# Edits to a minibinder against tellurite resistance protein TerB

The target is the bacterial tellurite resistance protein TerB.

Target sequence: MESQQGSMTPEEIDVFARGLHHLASVDGIDPREAELIADFLREAGASITMDDLKGTSFSKFEAVQVLDKTYLRRIFLKTAIALVHRDGRTSVAERLALAELADVFGLSNVEFVELENEALSAGLA

Starting binder sequence: MTEKEKIEASARRSAENTTKQLMIIRRRLIRRNHPGMDEKAFEERVQRVYDDNYQEILDELREEAAQ

A model of the two together, with the target as the first chain:
């Protein structure tokens, strides 16, 4: 499938959505989080639906291959951090899952903490 | 247009297009996390998040082009 120059491809959008769904599901997905992901899939022009996400496992190694640019990995992680930061909190399980993904993406622990601070202090959360 | 100018234009378009896609979910996250924010403050926050994200992507694309 041909993408417009510079936009996220359908494959990148699909991996984004699958990754967000995986992280939000760590403590059982909140209906509001599910709605946010569904809206993203529909409006961004994804090839998959929320029903497809329920039937599909997430592969962090596939994510690393598809999101192969540093800015895509950082954008994904910042969005995921904000998504699971419910009511001013992120559970230990969610933070561990985020940290594991950050490690696979090649971030050091210091870089992950800095990225987390960026996402929360920029007013995204 | 020179090759350098084409590379710069491509980087700016990539930053713009990717940021627009991302704002689909980020606007909703801002609204969820700041439900009492008035509309003017909300739009200013959205613009700041857009601008920060756009610049981050553009900076990395410029760095890649310089290598």
């Amino acid at each position: 499938m041909e993408s417009q120059q510079g936009s996220m491809t359908p494959e990148e959008i699909d991996v984004f959505a699958r990754g967000l769904h995986h992280l939000a599901s760590v403590d059982g997905i909140d209906p509001r989080e599910a709605e946010l992901i569904a809206d993203f899939l529909r409006e961004a022009g994804a090839s998959i639906t929320m029903d497809d996400l329920k039937g599909t496992s997430f592969s962090k190694f596939e994510a690393v291959q598809v999101l192969d640019k540093t800015y895509l990995r950082r954008i994904f992680l910042k969005t995921a951090i904000a998504l699971v930061h419910r009511d001013g909190r992120t559970s230990v399980a969610e933070r561990l899952a985020l940290a594991e993904l950050a490690d696979v993406f090649g971030l050091s622990n210091v870089e992950f903490v800095e990225l987390e601070n960026e996402a929360l202090s920029a007013g995204l959360a | 247009m020179t090759e350098k100018e084409k590379i710069e234009a491509s980087a700016r378009r990539s930053a713009e297009n990717t940021t627009k896609q991302l704002m689909i979910i980020r606007r909703r996250l801002i609204r969820r996390n700041h439900p009492g924010m008035d509309e003017k403050a909300f739009e200013e926050r959205v613009q700041r998040v857009y601008d920060d994200n756009y610049q981050e992507i553009l900076d990395e694309l410029r760095e890649e082009a310089a290598q």

All structures and binding outcomes described here are computed predictions, not measurements.

## Trial 1: Arg32Glu + Leu61Met

Binder Arg32, in helix 1, hydrogen-bonds to the backbone of target Ala82 and Leu83, while Leu61, in helix 2, grazes target Tyr71. With both replaced, the modelled interface deteriorates sharply, and the starting design remains the current lead.

Glu32 trades the backbone bonds for a salt bridge with the target's own Arg32, and Met61 rests against Tyr71. Binder Arg28 also loses its salt bridge to target Glu43. The lost polar contacts may outweigh the new ones, though neither edit is isolated.

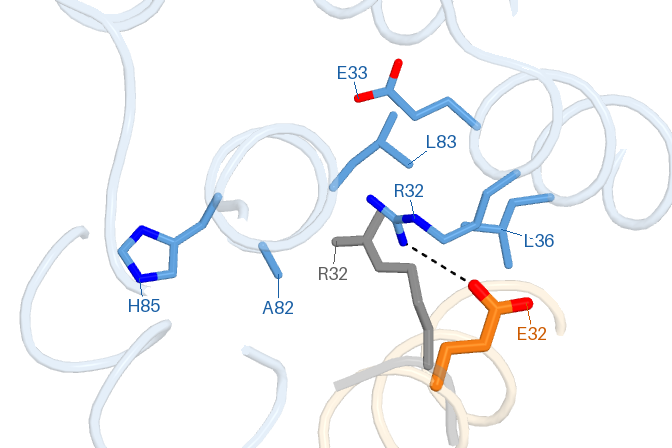
Arg32Glu, with the old side chain gray, the new one orange, and target residues including Arg32, Ala82 and Leu83 blue. These views use one predicted model apiece and draw its polar contacts as dashes; the discussion ignores those that don't recur across predictions.

## Trial 2: Leu61Lys

Binder Leu61, at the fringe of target Tyr71, becomes lysine. The design ranks lower and is dropped. Lys61 meets the tyrosine just as lightly, so the contacts do not explain the decline.

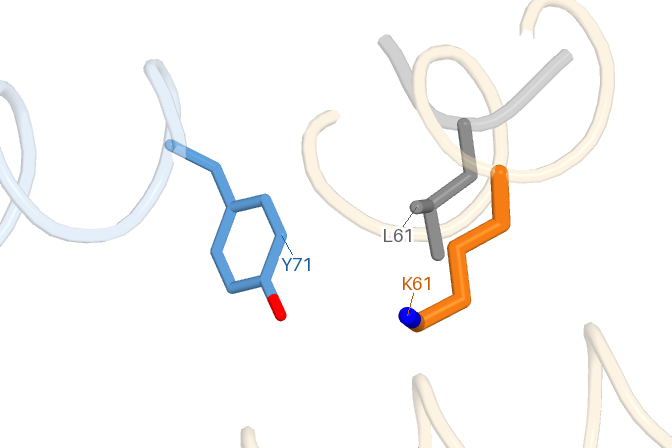
Leu61Lys beside target Tyr71.

## Trial 3: Asn17Tyr + Arg32Glu

In binder helix 1, Asn17 bonds to the backbone of target Gln5 and touches Ser7, while Arg32 engages target Ala82 and Leu83. Computed binding goes down, and neither edit is kept.

Tyr17 lies against target Gly6 and Ser7 without a hydrogen bond. Glu32 again pairs with target Arg32, and binder Arg28 again loses its bridge to target Glu43. The repetition casts suspicion on the charge reversal without proving it responsible.

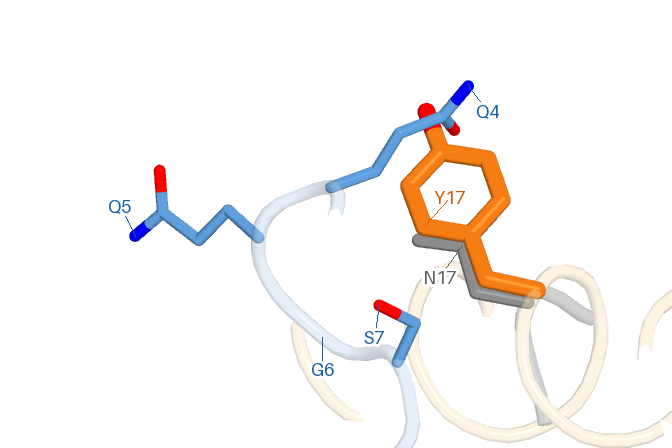
Asn17Tyr beside target Gln4, Gln5, Gly6 and Ser7.

## Trial 4: Ser10Ala

Binder Ser10, in helix 1, only brushes target Gln5. With alanine here, the design ranks higher and becomes the current lead.

Ala10 has no persistent target contact. Elsewhere, binder Arg26 shifts its hydrogen bond from target Thr79 to the Leu124 backbone, and binder Arg48 gains one to the backbone of target Gly123. Alanine favors helices more than serine does, so the benefit may be indirect.

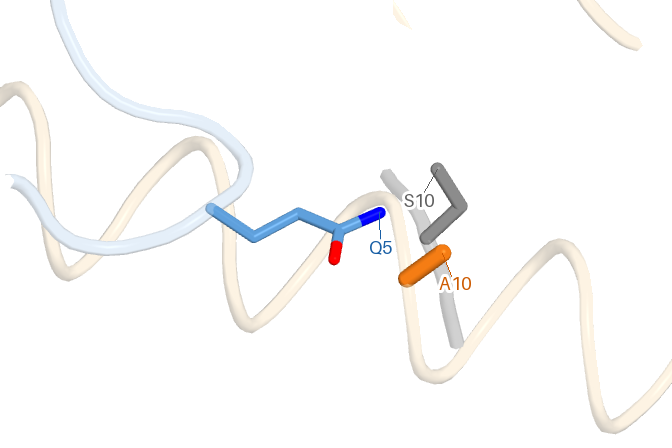
Ser10Ala near target Gln5.

## Trial 5: Glu56Met

Binder Glu56, in helix 2, forms salt bridges with target Arg74 and Lys78 but sits near the like-charged Glu118. Methionine leaves computed binding about level and is not adopted.

Met56 lies along target Arg74, Ile75 and Lys78, while binder Glu60 picks up a bridge to Arg74. These contacts, with relief of the repulsion, plausibly offset the lost charge pairing.

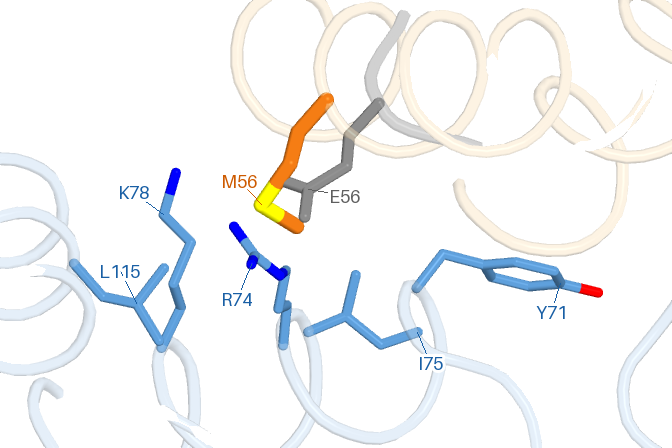
Glu56Met among target Arg74, Ile75 and Lys78.

## Trial 6: Asn33Leu

Binder Asn33 ends helix 1, in faint contact with target His85 and Ala125. The modelled interface deteriorates with leucine, so asparagine stays.

Leu33 nestles against target Ala82, His85 and Leu120, but binder Arg26, Arg32 and His34 lose hydrogen bonds to the target backbone at Leu124, Ala82 and Ala125, respectively. The added packing seems to come at the expense of this polar network.

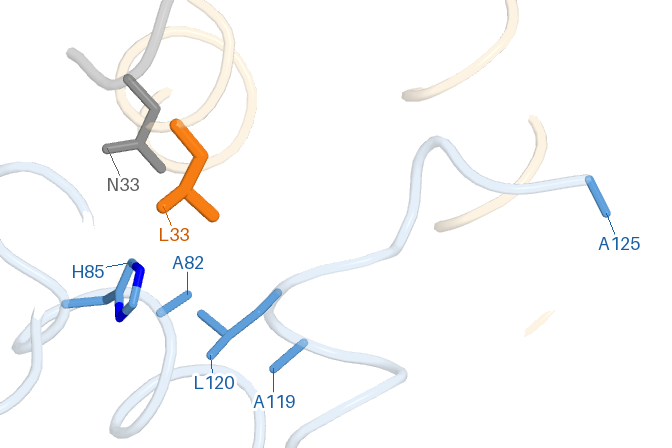
Asn33Leu with target Ala82, His85, Leu120 and Ala125.

## Trial 7: Ile25His + Ile30Phe

In binder helix 1, Ile25 sits against target Leu36 and Phe40, and Ile30 skims target Ala125. The edited design ranks far lower and is discarded.

It cannot be placed reliably on the target, so its contacts are unknown. A polar histidine may suit the hydrophobic patch poorly, or phenylalanine may crowd the target's C-terminus.

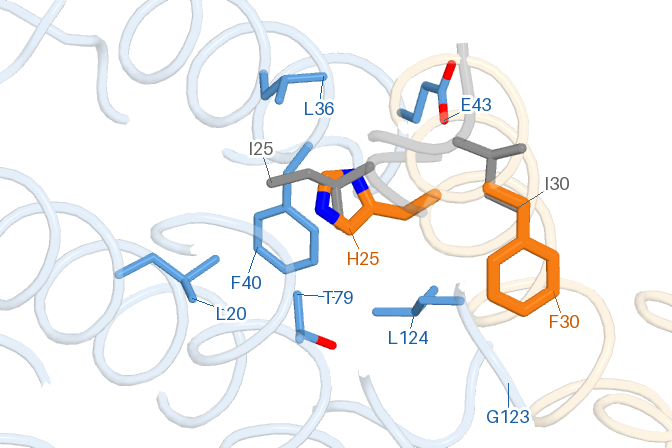
Ile25His + Ile30Phe with target Leu36, Phe40, Gly123 and Leu124.

## Trial 8: Arg13Leu + Thr18Glu

These binder helix 1 residues make only glancing contacts, Arg13 with target Gly6, and Thr18 with target Gly6, Ser7, Met8 and Tyr71. Computed binding goes up, and both edits enter the current lead.

Leu13 remains peripheral, whereas Glu18 settles against Ser7, Met8 and Tyr71 and hydrogen-bonds to the tyrosine. Glutamate's longer reach is a plausible explanation, but a contribution from Leu13 cannot be excluded.

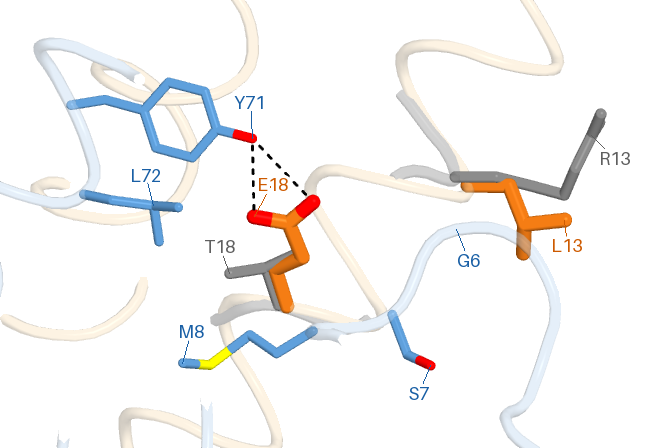
Arg13Leu + Thr18Glu near target Gly6, Ser7, Met8 and Tyr71.

## Trial 9: Glu18Asp + Arg26Tyr

Binder Glu18 spans target Ser7, Met8 and Tyr71. Further along helix 1, Arg26 touches target Thr79 and bonds to the Leu124 backbone. Replacing both sends computed binding steeply down, and the current lead stands.

Asp18 keeps the Tyr71 bond and adds one to the Met8 backbone, but loses the packing against Ser7 and Met8. Tyr26 bonds to Thr79, while binder Arg45 and Arg48 lose bonds to the backbone of target Ala122 and Gly123. Either the shorter acid or the bulky ring could be responsible.

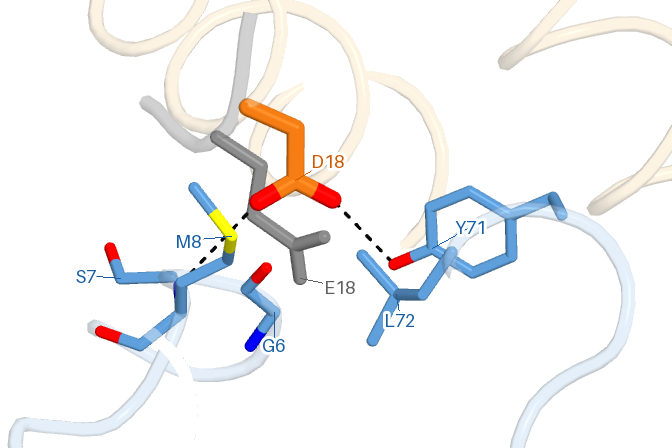
Glu18Asp near target Ser7, Met8 and Tyr71.

## Trial 10: Arg12Lys

Binder Arg12, in helix 1, has no lasting contact with the target. The lysine variant ranks about the same and is not kept. Lys12 is equally uninvolved, as expected for a charge-preserving edit outside the interface.

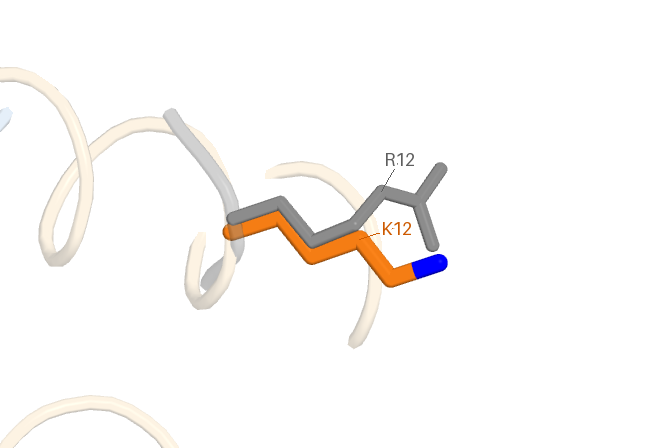
Arg12Lys, with no target residue close enough to be drawn.

## Trial 11: Glu56Asp

Binder Glu56 lies against target Arg74 and pairs with its charge and that of Lys78. Shortened to aspartate, it ranks lower, so glutamate stays.

Asp56 retains the salt bridges but loses the packing against Arg74. Since methionine is tolerated, side-chain length appears to matter more here than charge alone.

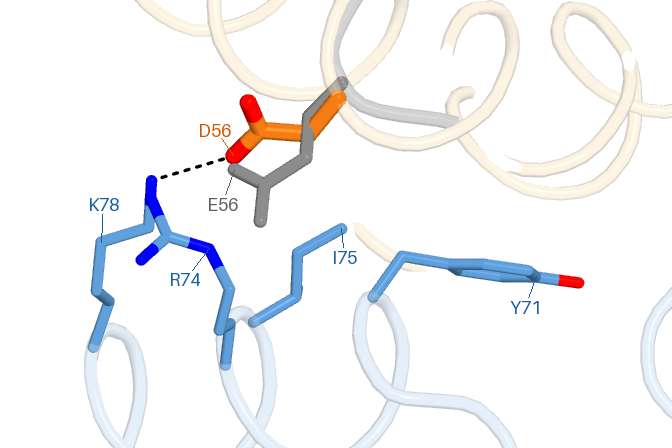
Glu56Asp facing target Arg74 and Lys78.

## Trial 12: Arg28Leu

Binder Arg28, in helix 1, touches target Leu36 and Asp39 and forms salt bridges with Asp39 and Glu43. Computed binding goes down with leucine, and the edit is dropped.

Leu28 still touches Leu36 and Asp39 but cannot pair with the acids, which suggests that this patch favors a positive charge.

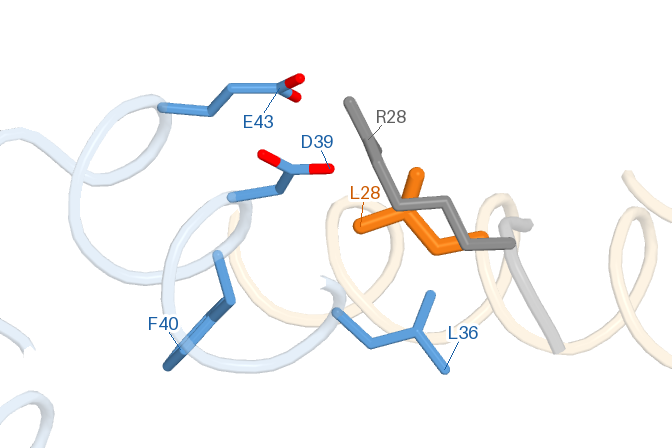
Arg28Leu beside target Leu36, Asp39 and Glu43.

## Trial 13: Glu18Tyr

Binder Glu18, which touches target Ser7 and Met8 and bonds to Tyr71, becomes tyrosine. The modelled interface deteriorates greatly, leaving the current lead in place.

Tyr18 spreads across target Gly6, Ser7, Met8, Glu12 and Leu72, bonding to Glu12 and the Ser7 backbone, but gives up Tyr71. Binder Arg26 and Arg48 also lose bonds to the target's C-terminal backbone. The large ring may shift how the helix sits.

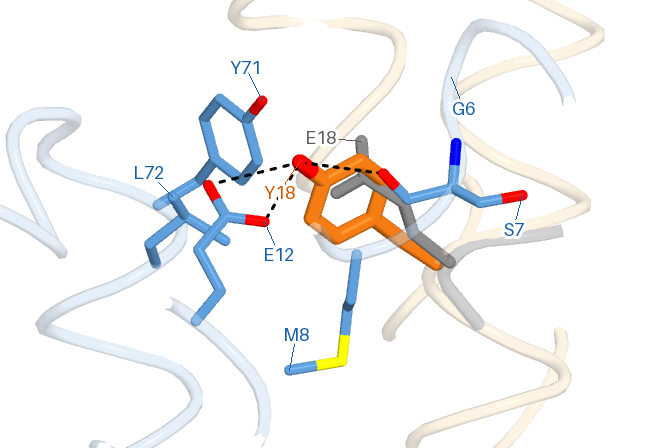
Glu18Tyr among target Ser7, Met8, Glu12, Tyr71 and Leu72.

## Trial 14: Arg26Gln

Binder Arg26 rests on target Thr79 and bonds to the Leu124 backbone. With glutamine the modelled interface improves, and this design becomes the current lead.

Gln26 hydrogen-bonds to Thr79 and touches Leu124. Binder Ile25 and Ile30 gain packing against target Ile37 and Leu124, respectively, and binder Asn33 bonds to the backbone of target Ala82. The smaller side chain may let helix 1 seat more closely, outweighing contacts that helix 2 loses at the target's C-terminus.

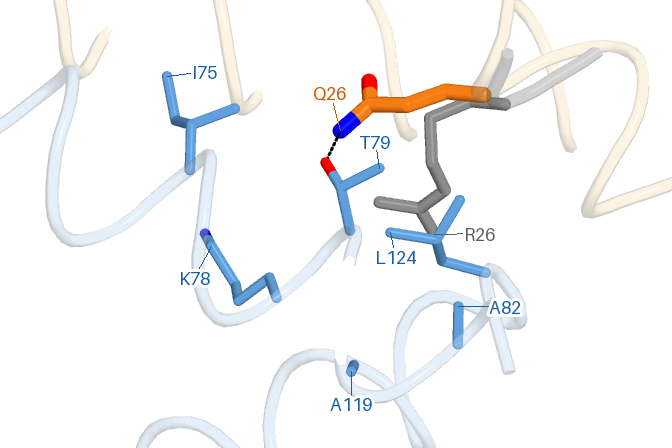
Arg26Gln with target Thr79, Ala82 and Leu124.

## Trial 15: Gln21Leu + Ile30Trp

In binder helix 1, Gln21 touches target Ser7 and Met8 and bonds to the Met8 backbone, while Ile30 leans on target Leu124. The pair of edits ranks much lower and is rejected.

Leu21 reaches target Met8, Phe40 and Ala44 but forfeits the hydrogen bond. Trp30 covers target Ala122 to Leu124 and bonds to the Ala122 backbone, while binder Gln26 loses its Leu124 contact. The missing bond at position 21, crowding by tryptophan, or both may be to blame.

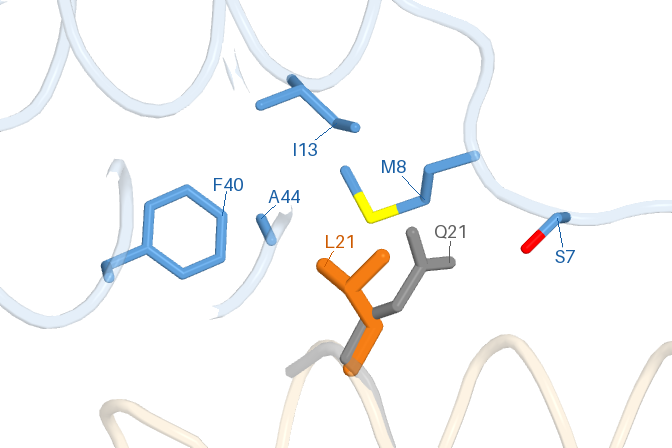
Gln21Leu among target Ser7, Met8, Phe40 and Ala44.

## Trial 16: Ala10Gln + Val49Trp

Binder Ala10 makes no stable target contact, and Val49, in helix 2, grazes target Ala122. Computed binding falls sharply, so neither edit is carried forward.

Gln10 meets target Gln5 and Trp49 meets target Ile75, but binder Ile25 loses target Ile37, and binder Asn33 and Arg48 lose bonds to the target backbone. Tryptophan may act as a wedge, although its effect is not isolated.

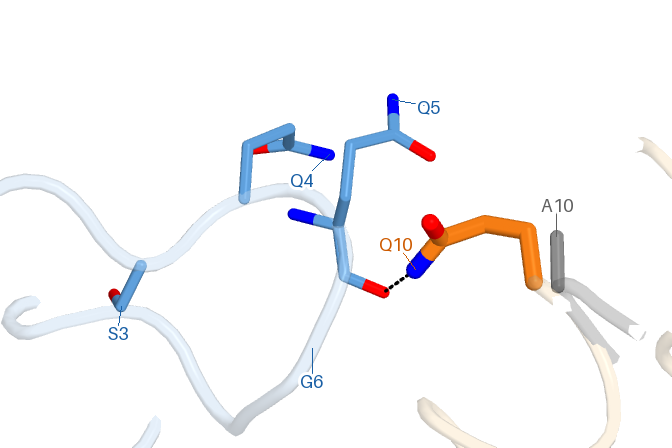
Ala10Gln near target Ser3, Gln4, Gln5 and Gly6.

## Trial 17: Asn17Tyr + Ile57Trp

Binder Asn17 now bonds to the backbone of target Gly6 and touches Ser7. In binder helix 2, Ile57 fits against target Tyr71 and Ile75. The modelled interface deteriorates severely, and the current lead is unchanged.

Tyr17 merely brushes target Gln5, and Trp57 contacts target Lys69 and Tyr71 but not Ile75. Binder Glu18 also loses its hold on Tyr71. Either ring may be too large for its site.

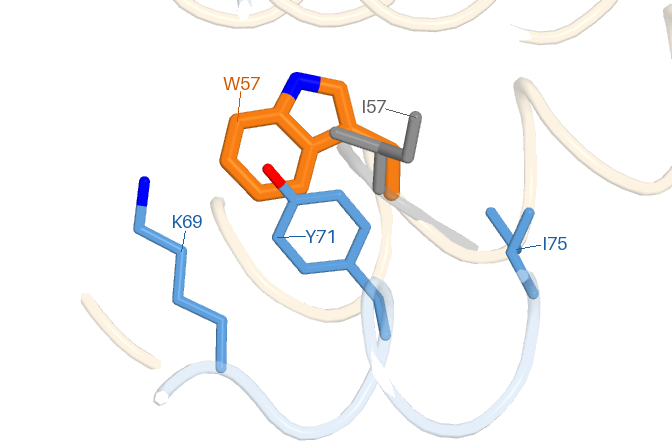
Ile57Trp beside target Lys69, Tyr71 and Ile75.

## Trial 18: Arg28Lys

Binder Arg28, which touches target Leu36 and bridges to Asp39 and Glu43, becomes lysine. Computed binding is essentially unchanged, and arginine is retained.

Lys28 keeps the packing and the Glu43 bridge, though not the Asp39 bridge. Taken with the leucine result, this suggests that either positive side chain suffices.

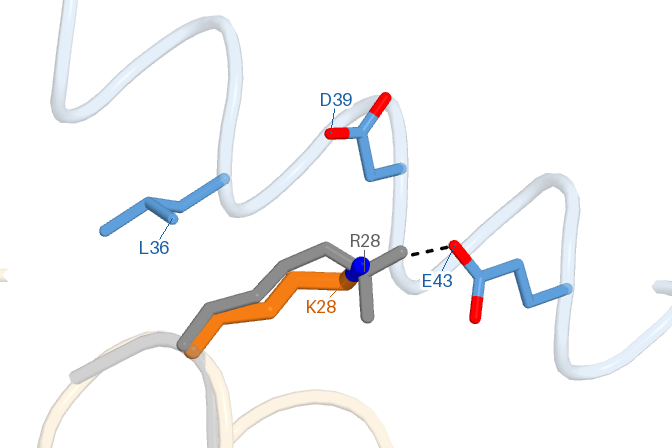
Arg28Lys facing target Leu36, Asp39 and Glu43.

## Trial 19: Leu29Ile + Gln47Glu

Binder Leu29, in helix 1, sits among target Leu36, Ala82 and Leu83, while Gln47, in binder helix 2, has no regular target partner. The variant ranks about level with the current lead and is not adopted.

Ile29 keeps Ala82 and Leu83 but loses Leu36, and Glu47 stays out of contact. Gains and losses around the target's C-terminus may roughly cancel.

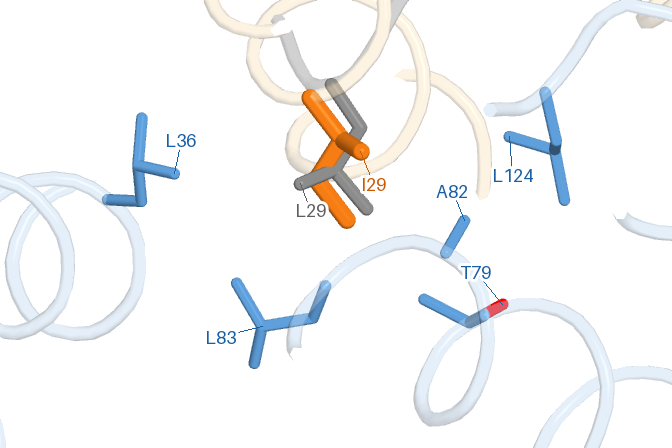
Leu29Ile among target Leu36, Ala82 and Leu83.

## Ser10Ala + Arg13Leu + Thr18Glu + Arg26Gln

The best design overall carries the edits from trials 4, 8 and 14. It ranks far higher than the start, and its interface is predicted with confidence.

Final binder sequence: MTEKEKIEAAARLSAENETKQLMIIQRRLIRRNHPGMDEKAFEERVQRVYDDNYQEILDELREEAAQ

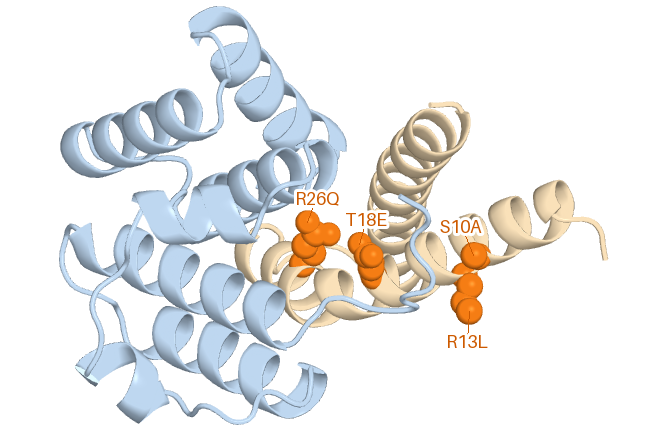
The final complex, with the target pale blue, the binder pale orange and side chains that differ from the start as orange spheres.

## What the predictions favor

The predictions favor a binder with aliphatic side chains at positions 22, 24, 25, 29 and 30 of helix 1, covering target Phe16, Leu36, Phe40, Ile75, Leu83 and Leu124. Binder Ile57 extends this surface to target Tyr71 and Ile75.

Around that core, they favor polar residues of suitable length. Binder Asn17 and Gln21 bond to the target's N-terminal backbone, Glu18 reaches target Tyr71, and Gln26 reaches target Thr79. Binder Arg32, Asn33 and His34 hold the target backbone around Ala82 and the C-terminus. Position 28 does best with a positive charge facing target Asp39 and Glu43, and position 56 with a side chain long enough to lie along target Arg74. Away from direct contact, alanine is preferred to serine at position 10.

The predictions disfavor tyrosine at 18, leucine at 28 or 33, aspartate at 56 and lysine at 61. Every design with Glu32 or a new aromatic residue also ranks lower, though mostly in paired edits that leave the cause uncertain. Extra contact area tends not to help when it displaces existing hydrogen bonds.